Designing a minibinder against a TetR/AcrR family regulator

The starting design was a 63-residue, three-helix minibinder lying against a TetR/AcrR family transcriptional regulator from Bacteroidota.

Target sequence: MKKAMNCFPSQSTEERIKEAARQVFLEKGFDGATSRDIAEAAGINIALTNYYFRSKEKLFVTIFEEITEFFFTGMSAILNKPISLREKIAELIEHDFRMLRENPRLINFILNEVHRNPERMGKMIGLQKVLHHSMLDEQVQREVRQGTIRPISSMHLMTMMVSNIHFLFVSKPMTTQIWNMTEDEFTKFADAHKNLVIDMVTNYLFESEKA

Starting binder: GKRKFTFKEQYSLIRIFVRYLKKGGNPEDVFQKFKDYLSKNADDEDYKILLQMAKYFIIKYKN

Predicted starting complex, target first:
């Protein structure tokens, strides 16, 4: 992967520090991360780290905005695809599930910052939602008018889809302890559960249609 | 061959693309190189998503 992009300039010291900080913040959160953790992960001394980033808070805000922009831009790409609503529901749930399975701490990372600084999320999410609502909302409204799905708002549909996947990963530490699950057992459970969420949403909206 | 990318791979690719845009790379050239890489290595689903994300970032940083 990195070799295929080798026509691009090499990574600066600042970019190396940001990449290391991303890993540390995702693993340990804002409060748990130290400048020493970041310096060690980047392979540089702490004095040089402090030179490029004067405060942990500023570095965290930069990383948080980059991660959340990536997350919502990826979701937006699916929401705006010219595909059927049924296909879009499955693709959105699948995408969200895969992102969180591969990075189970991602949703807690986002939610912790929402609780710390709700205004920051409102500004970023508000802009993304304005850009997205035009296609998904029009699609949902059209299907409702045509009677091909149950009446529902695009906001309720989005909430229904993402909450069921997000809670699966938020609750993972509780679920694995209650049911004595290994990592492999949770993985199998989670994959099966993702398919149940797709079925649940699809069946609710479309009802059992005749072949 | 073409394959499904992990979240980390997708994130890294997008960060590399954005970095070159921000460093003053010609947007059309950077996009075409990114598109060429994806066309050879990404499955159809990832190709479409990552290209759409790249277009968003061009608009944000260069237009």
């Amino acid at each position: 992967m990195k070799k295929a992009m080798n026509c691009f300039p090499s990574q600066s010291t600042e970019e190396r520090i940001k990449e290391a900080a991303r890993q540390v913040f995702l693993e340990k959160g804002f409060d748990g991360a130290t400048s020493r953790d970041i310096a060690e992960a980047a392979g540089i001394n702490i004095a040089l780290t402090n030179y490029y980033f004067r405060s942990k808070e500023k570095l965290f805000v930069t990383i948080f905005e980059e991660i959340t922009e990536f997350f919502f831009t990826g979701m937006s790409a699916i929401l705006n695809k010219p595909i059927s609503l049924r296909e879009k529901i499955a693709e959105l749930i699948e995408h969200d599930f895969r992102m969180l399975r591969e990075n189970p701490r991602l949703i807690n990372f986002i939610l912790n910052e929402v609780h710390r600084n709700p205004e920051r999320m409102g500004k970023m999410i508000g802009l993304q939602k304005v850009l997205h609502h035009s296609m998904l909302d029009e699609q949902v409204q059209r299907e409702v008018r045509q009677g091909t799905i149950r009446p529902i708002s695009s906001m309720h549909l989005m909430t229904m889809m993402v909450s069921n996947i997000h809670f699966l990963f938020v609750s993972k530490p509780m679920t694995t302890q209650i049911w004595n699950m290994t990592e492999d057992e949770f993985t199998k459970f989670a994959d099966a559960h993702k398919n149940l969420v797709i079925d649940m949403v699809t069946n609710y909206l479309f009802e059992s249609e005749k072949a | 061959g073409k394959r499904k990318f992990t979240f980390k791979e997708q994130y890294s690719l997008i960060r590399i693309f954005v970095r070159y845009l921000k460093k003053g790379g010609n947007p059309e050239d950077v996009f075409q190189k990114f598109k060429d890489y994806l066309s050879k290595n990404a499955d159809d689903e990832d190709y479409k998503i990552l290209l759409q994300m790249a277009k968003y970032f061009i608009i944000k940083y260069k237009n």

The binder's first and third helices flanked target F70, with binder F7 among target F70, M99, E102, N103 and L106. Binder R15 and K60 formed salt bridges with target E66 and E69, while the first and second helices met the target's N-terminal segment. All structures and binding outcomes here were computed rather than measured, and may be mistaken. Each trial mutated the best binder so far, called the parent.

Trial 1. With I14Q and K60Y, the predicted hold on the target was looser than the parent's. Binder I14 had touched target F70, and binder K60 had paired with target E69. The variant could not be placed reliably. Losing either a hydrophobic contact or a charge pair could have been responsible, and both mutations were dropped.

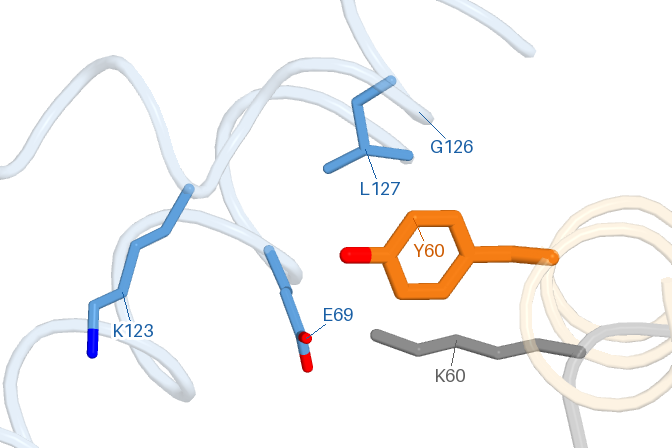
K60Y near target E69, G126 and L127, with the old side chain gray, the new one orange and target residues blue. The close-ups each come from a single predicted structure, whose polar contacts are dashed; the text follows the consensus of the predictions, so the two can differ.

Trial 2. For Y20A, the computed verdict was an equivalent binder. The first-helix tyrosine had touched target F8 and P9 and hydrogen-bonded to the F8 backbone. Alanine retained only the F8 contact, suggesting that the ring was dispensable here. The parent stayed.

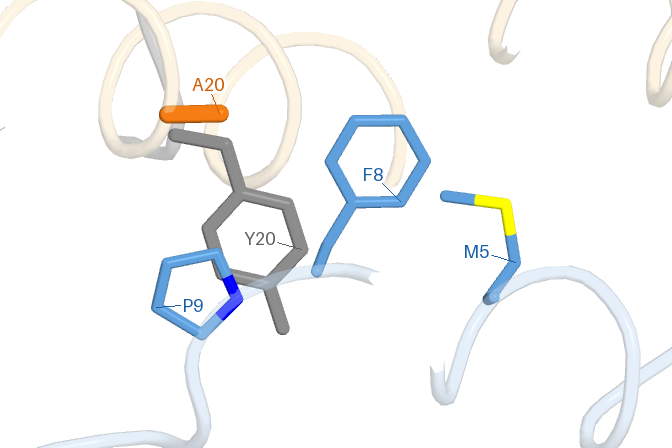
Y20A with target M5, F8 and P9.

Trial 3. Given E9Q and Y37E, predicted binding dropped sharply. Binder E9 had touched target M1, and Y37 in the second helix had rested against target A4 and M5. No trustworthy pose emerged. Glutamate may have suited those nonpolar neighbors poorly, but neither mutation was tested alone, and neither was kept.

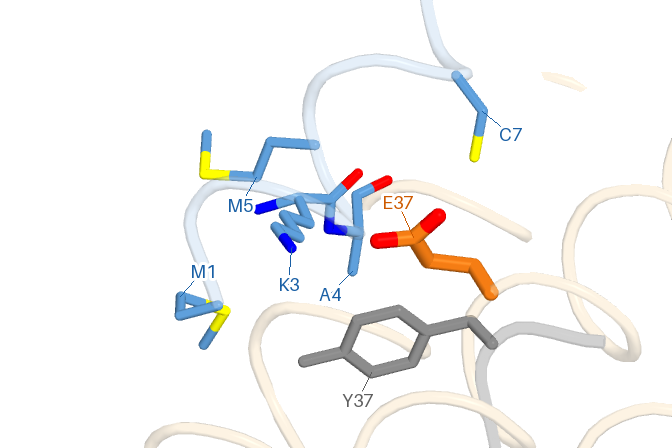
Y37E with target M1, A4 and M5.

Trial 4. The Y11Q and F57Q variant had a far looser modelled hold. Binder Y11 had lain against target R22, I67 and F70, and binder F57 against target E69. The new arrangement was uncertain, though glutamines would plausibly cover less surface than the rings did. Both were discarded.

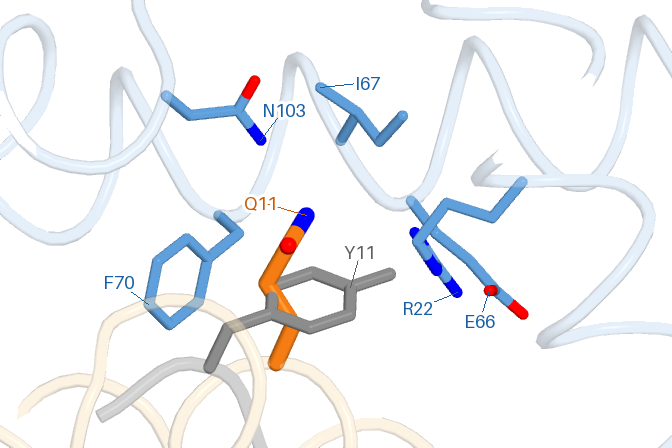
Y11Q with target R22, I67 and F70.

Trial 5. For Q10R, the predicted verdict was an improved binder. Arginine kept the glutamine's contact with target F70 and added a salt bridge to target E102, which apparently outweighed the nearby positive charge of target R98. Binder R15 and R19 also gained salt bridges, to target E69 and E15 respectively. This variant became the parent.

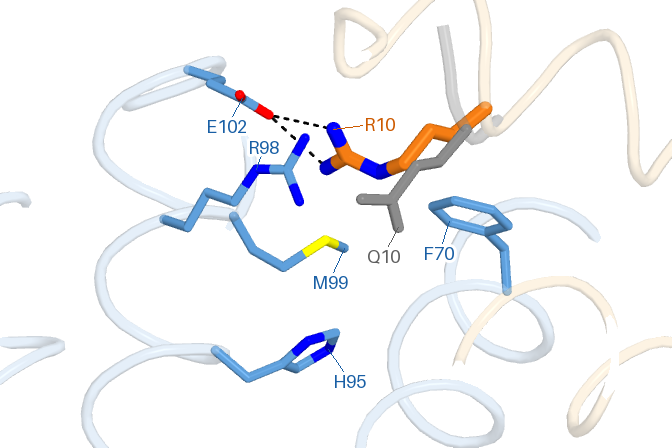
Q10R with target F70, R98 and E102.

Trial 6. With R19Y and D46G, computed binding fell steeply. Binder R19 had paired with target E15, whereas tyrosine touched target P9. Binder D46, in the third helix, had paired with target R98, whereas glycine made no lasting contact. The lost charge pairs were likely causes, and glycine may also have destabilized the helix. Neither mutation was retained.

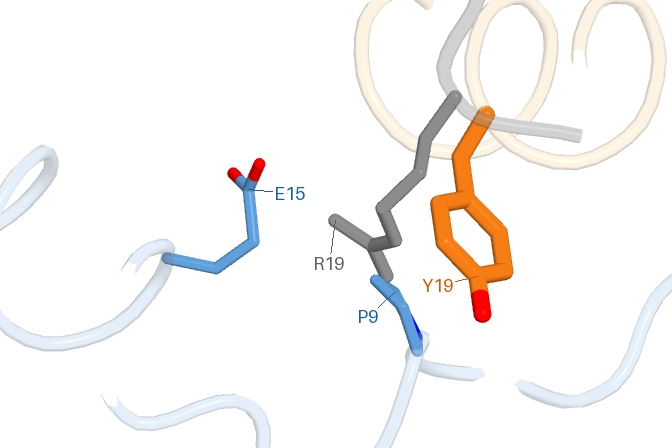
R19Y with target P9 and E15.

Trial 7. F57S with K60Y loosened the predicted hold. Binder F57 had covered target E69 and T73, but serine only grazed T73. Tyrosine gave up the lysine's salt bridge to target E69 and merely brushed target G126. Both losses probably weakened the third helix's grip, in unknown shares. The parent stayed.

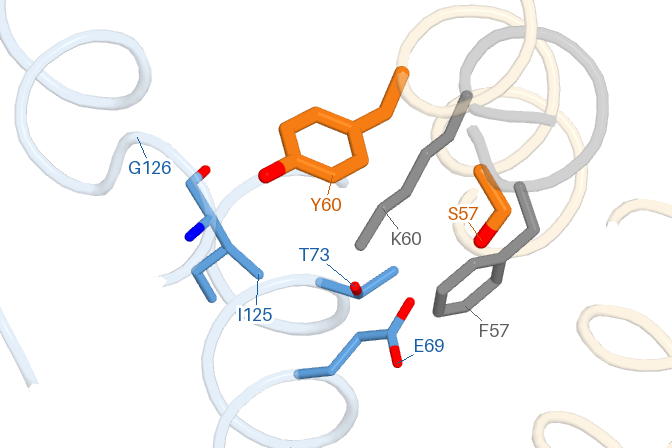
F57S and K60Y with target E69, T73 and G126.

Trial 8. For K8N with I16S, the modelled verdict was a better binder. Binder K8 had only skimmed target E19, R22 and Q23, whereas asparagine hydrogen-bonded to R22, a partner that a neutral amide should suit better than another positive charge. Binder S16 kept the isoleucine's contact with target F8, which binder V30 and F34 now also touched. The credit could not be divided, and both mutations entered the parent.

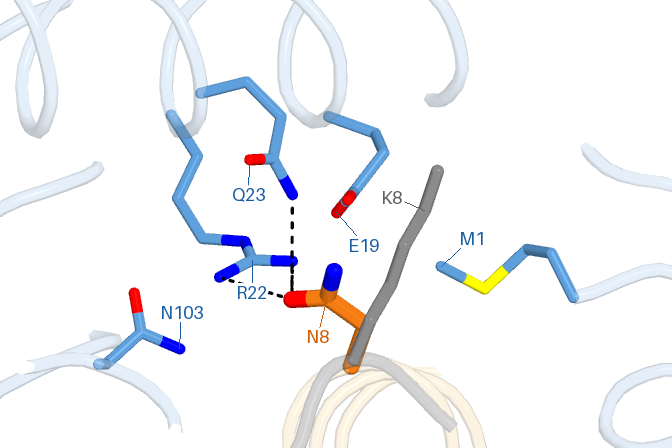
K8N with target E19, R22 and Q23.

Trial 9. Given Y11F and R15M, predicted binding dropped a long way. Binder F11 kept the tyrosine's contacts and added target E66. Binder M15 still touched target E66, but the arginine's salt bridges to E66 and E69 were gone. Leaving this acidic patch without that partner probably hurt, although the missing tyrosine hydroxyl could also have mattered. Both mutations were rejected.

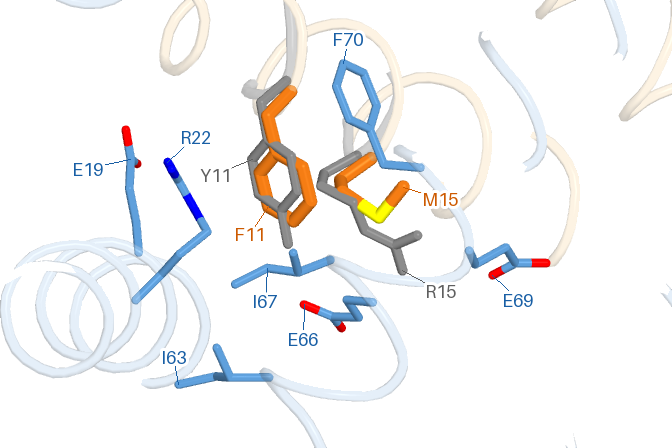
Y11F and R15M with target R22, E66, E69 and F70.

Trial 10. With F17L, the computed hold was neither firmer nor looser. The first-helix phenylalanine had leaned against target F8, which leucine scarcely reached. That contact seemed to contribute little, and the parent was unchanged.

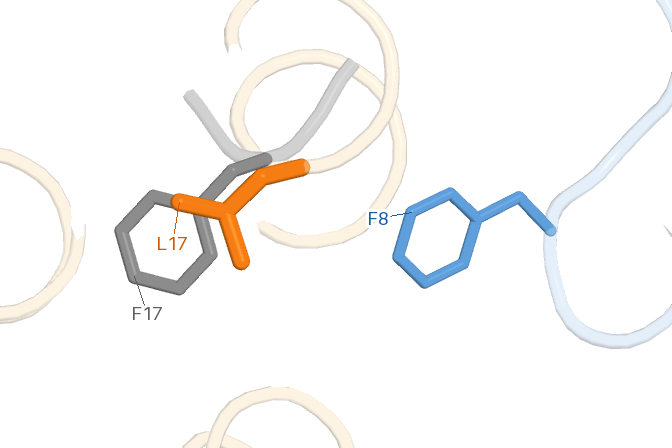
F17L with target F8.

Trial 11. For Y11F alone, the predicted verdict was an impaired binder. The ring still met target R22, I67 and F70 and added E66, so the contacts did not explain the loss. The hydroxyl may have suited the charged surroundings. The larger fall in trial 9, from the same parent, suggested that R15M had carried its own cost. Tyrosine stayed.

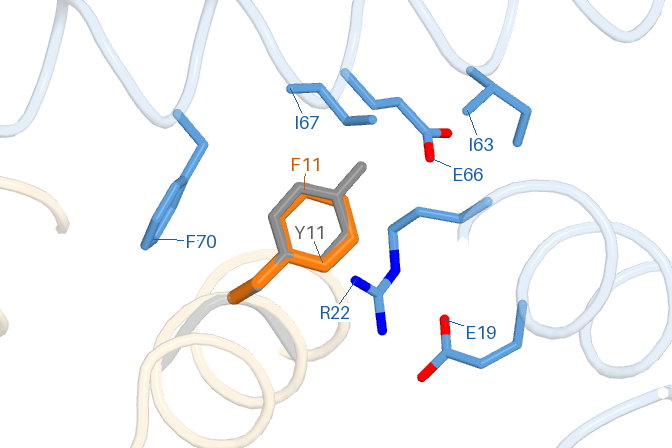
Y11F with target R22, E66, I67 and F70.

Trial 12. Given Y20F, modelled binding stayed level. Phenylalanine touched target F8 and P9 just as tyrosine had. Together with trial 2, this suggested that neither hydroxyl nor ring was essential here. The mutation was not adopted.

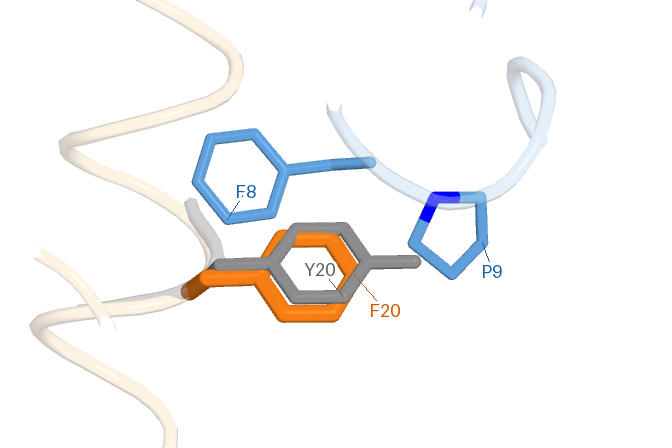
Y20F with target F8 and P9.

Trial 13. F7I made the predicted hold much looser. Isoleucine still met target F70, M99 and E102 and added R98, but lost the phenylalanine's contacts with target N103 and L106. The salt bridges from binder R10 and D46 also disappeared. A shorter, branched side chain apparently filled this site less well, and phenylalanine was retained.

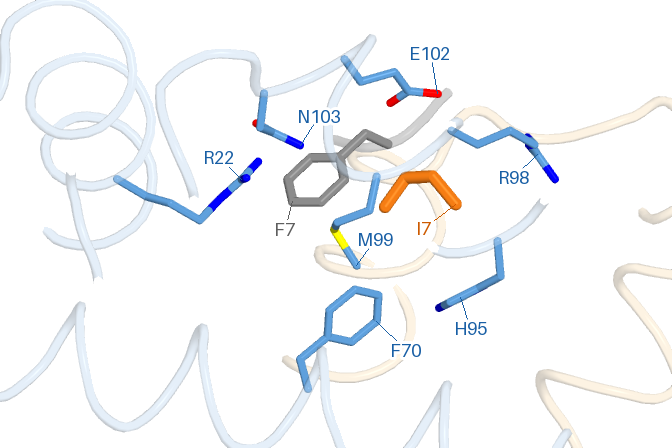
F7I with target F70, M99, E102 and N103.

Trial 14. For I14F, the computed verdict was a comparable binder. The ring kept the isoleucine's contact with target F70 and reached T73, but binder F7 lost touch with target E102, and binder I49 with target I78. Gains and losses may have cancelled. The parent stayed.

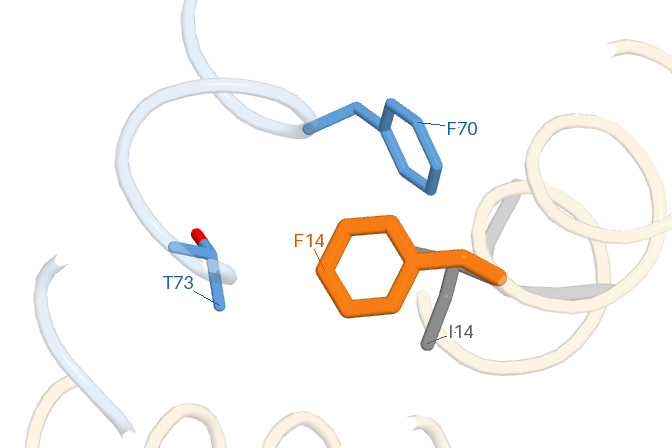
I14F with target F70 and T73.

Trial 15. With K33S and Y56L, predicted binding rose. Binder K33 had touched target C7 and F8, while serine only brushed target N6 and F8. Binder Y56 had met target T73, while leucine covered T73, S76 and A77, perhaps fitting those small side chains more snugly. The pose also shifted, and binder S16 gained a hydrogen bond to the backbone of target S10. Neither mutation could be credited alone, and both joined the parent.

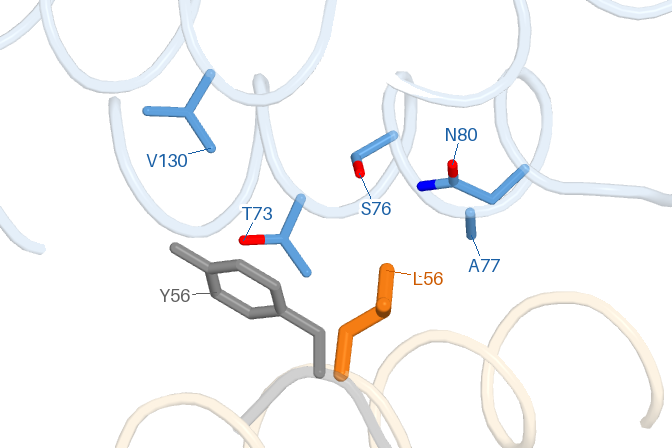
Y56L with target T73, S76 and A77.

Trial 16. The F7S and Q52V variant had a looser modelled hold. Binder S7 hydrogen-bonded to target E102 but gave up the ring's contacts with target F70, M99, N103 and L106. Binder V52 sat against target A77, which glutamine had only grazed. Given trial 13, the missing ring was the likelier cause. Both mutations were dropped.

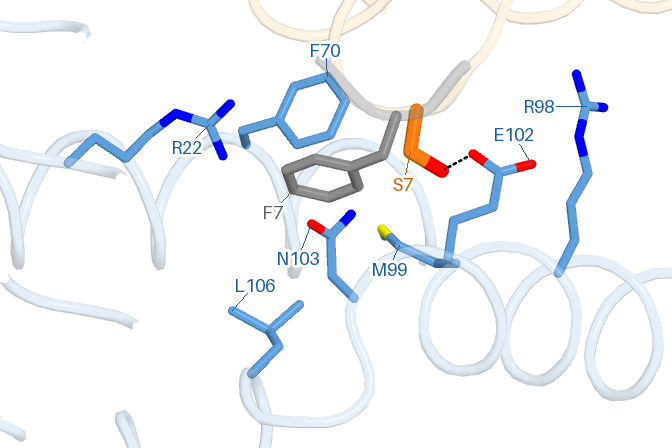
F7S with target F70, M99, E102 and L106.

Trial 17. For F7I with F17Y, the predicted verdict was a severely impaired binder. Binder F7 had occupied its site beside target F70, and binder F17 had touched target F8. No dependable pose remained to inspect. F7I had been costly in an earlier parent and might have sufficed, leaving the effect of F17Y unknown. Neither was kept.

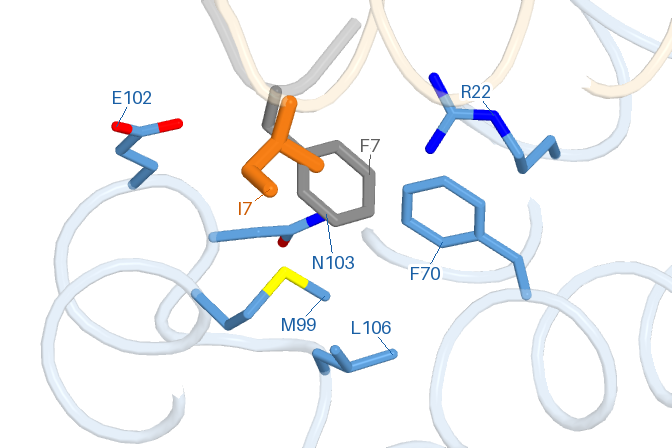
F7I with target F70, M99, N103 and L106.

The best design was the trial 15 variant, carrying K8N, Q10R, I16S, K33S and Y56L. It was predicted to bind far better than the start, with a confidently modelled interface.

Final binder: GKRKFTFNERYSLIRSFVRYLKKGGNPEDVFQSFKDYLSKNADDEDYKILLQMAKLFIIKYKN

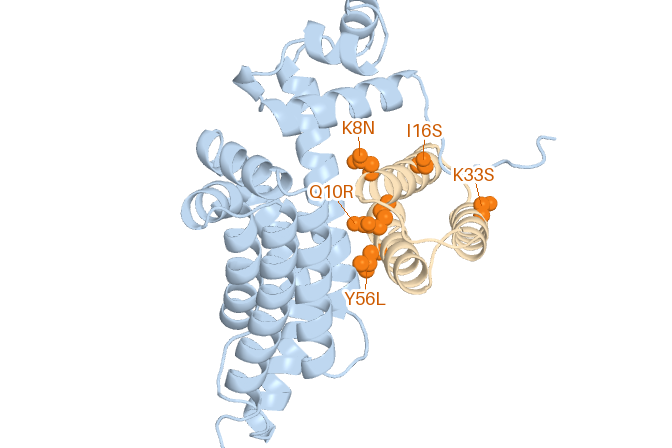
The final complex, with the target pale blue, the binder pale orange and side chains that differ from the start as orange spheres.

The predictions favored a binder that surrounded target F70 with hydrophobic side chains. The clearest preferences were phenylalanine at binder position 7, reaching target M99, N103 and L106, and tyrosine at position 11, beside target R22 and I67. Position 14 accepted isoleucine or phenylalanine, while positions 17 and 20 tolerated smaller side chains.

Around that center, the predictions favored complementary charges, most directly arginine at binder position 10 for target E102. Paired mutations lent less certain support to binder R15 and K60 facing target E66 and E69, binder R19 near target E15, and binder D46 facing target R98. Asparagine at position 8 and leucine at 56 each belonged to a favored pair. The changes to avoid, on these predictions, were removing the ring at position 7, removing the hydroxyl at 11, and stripping the charged partners from the target's acidic patch.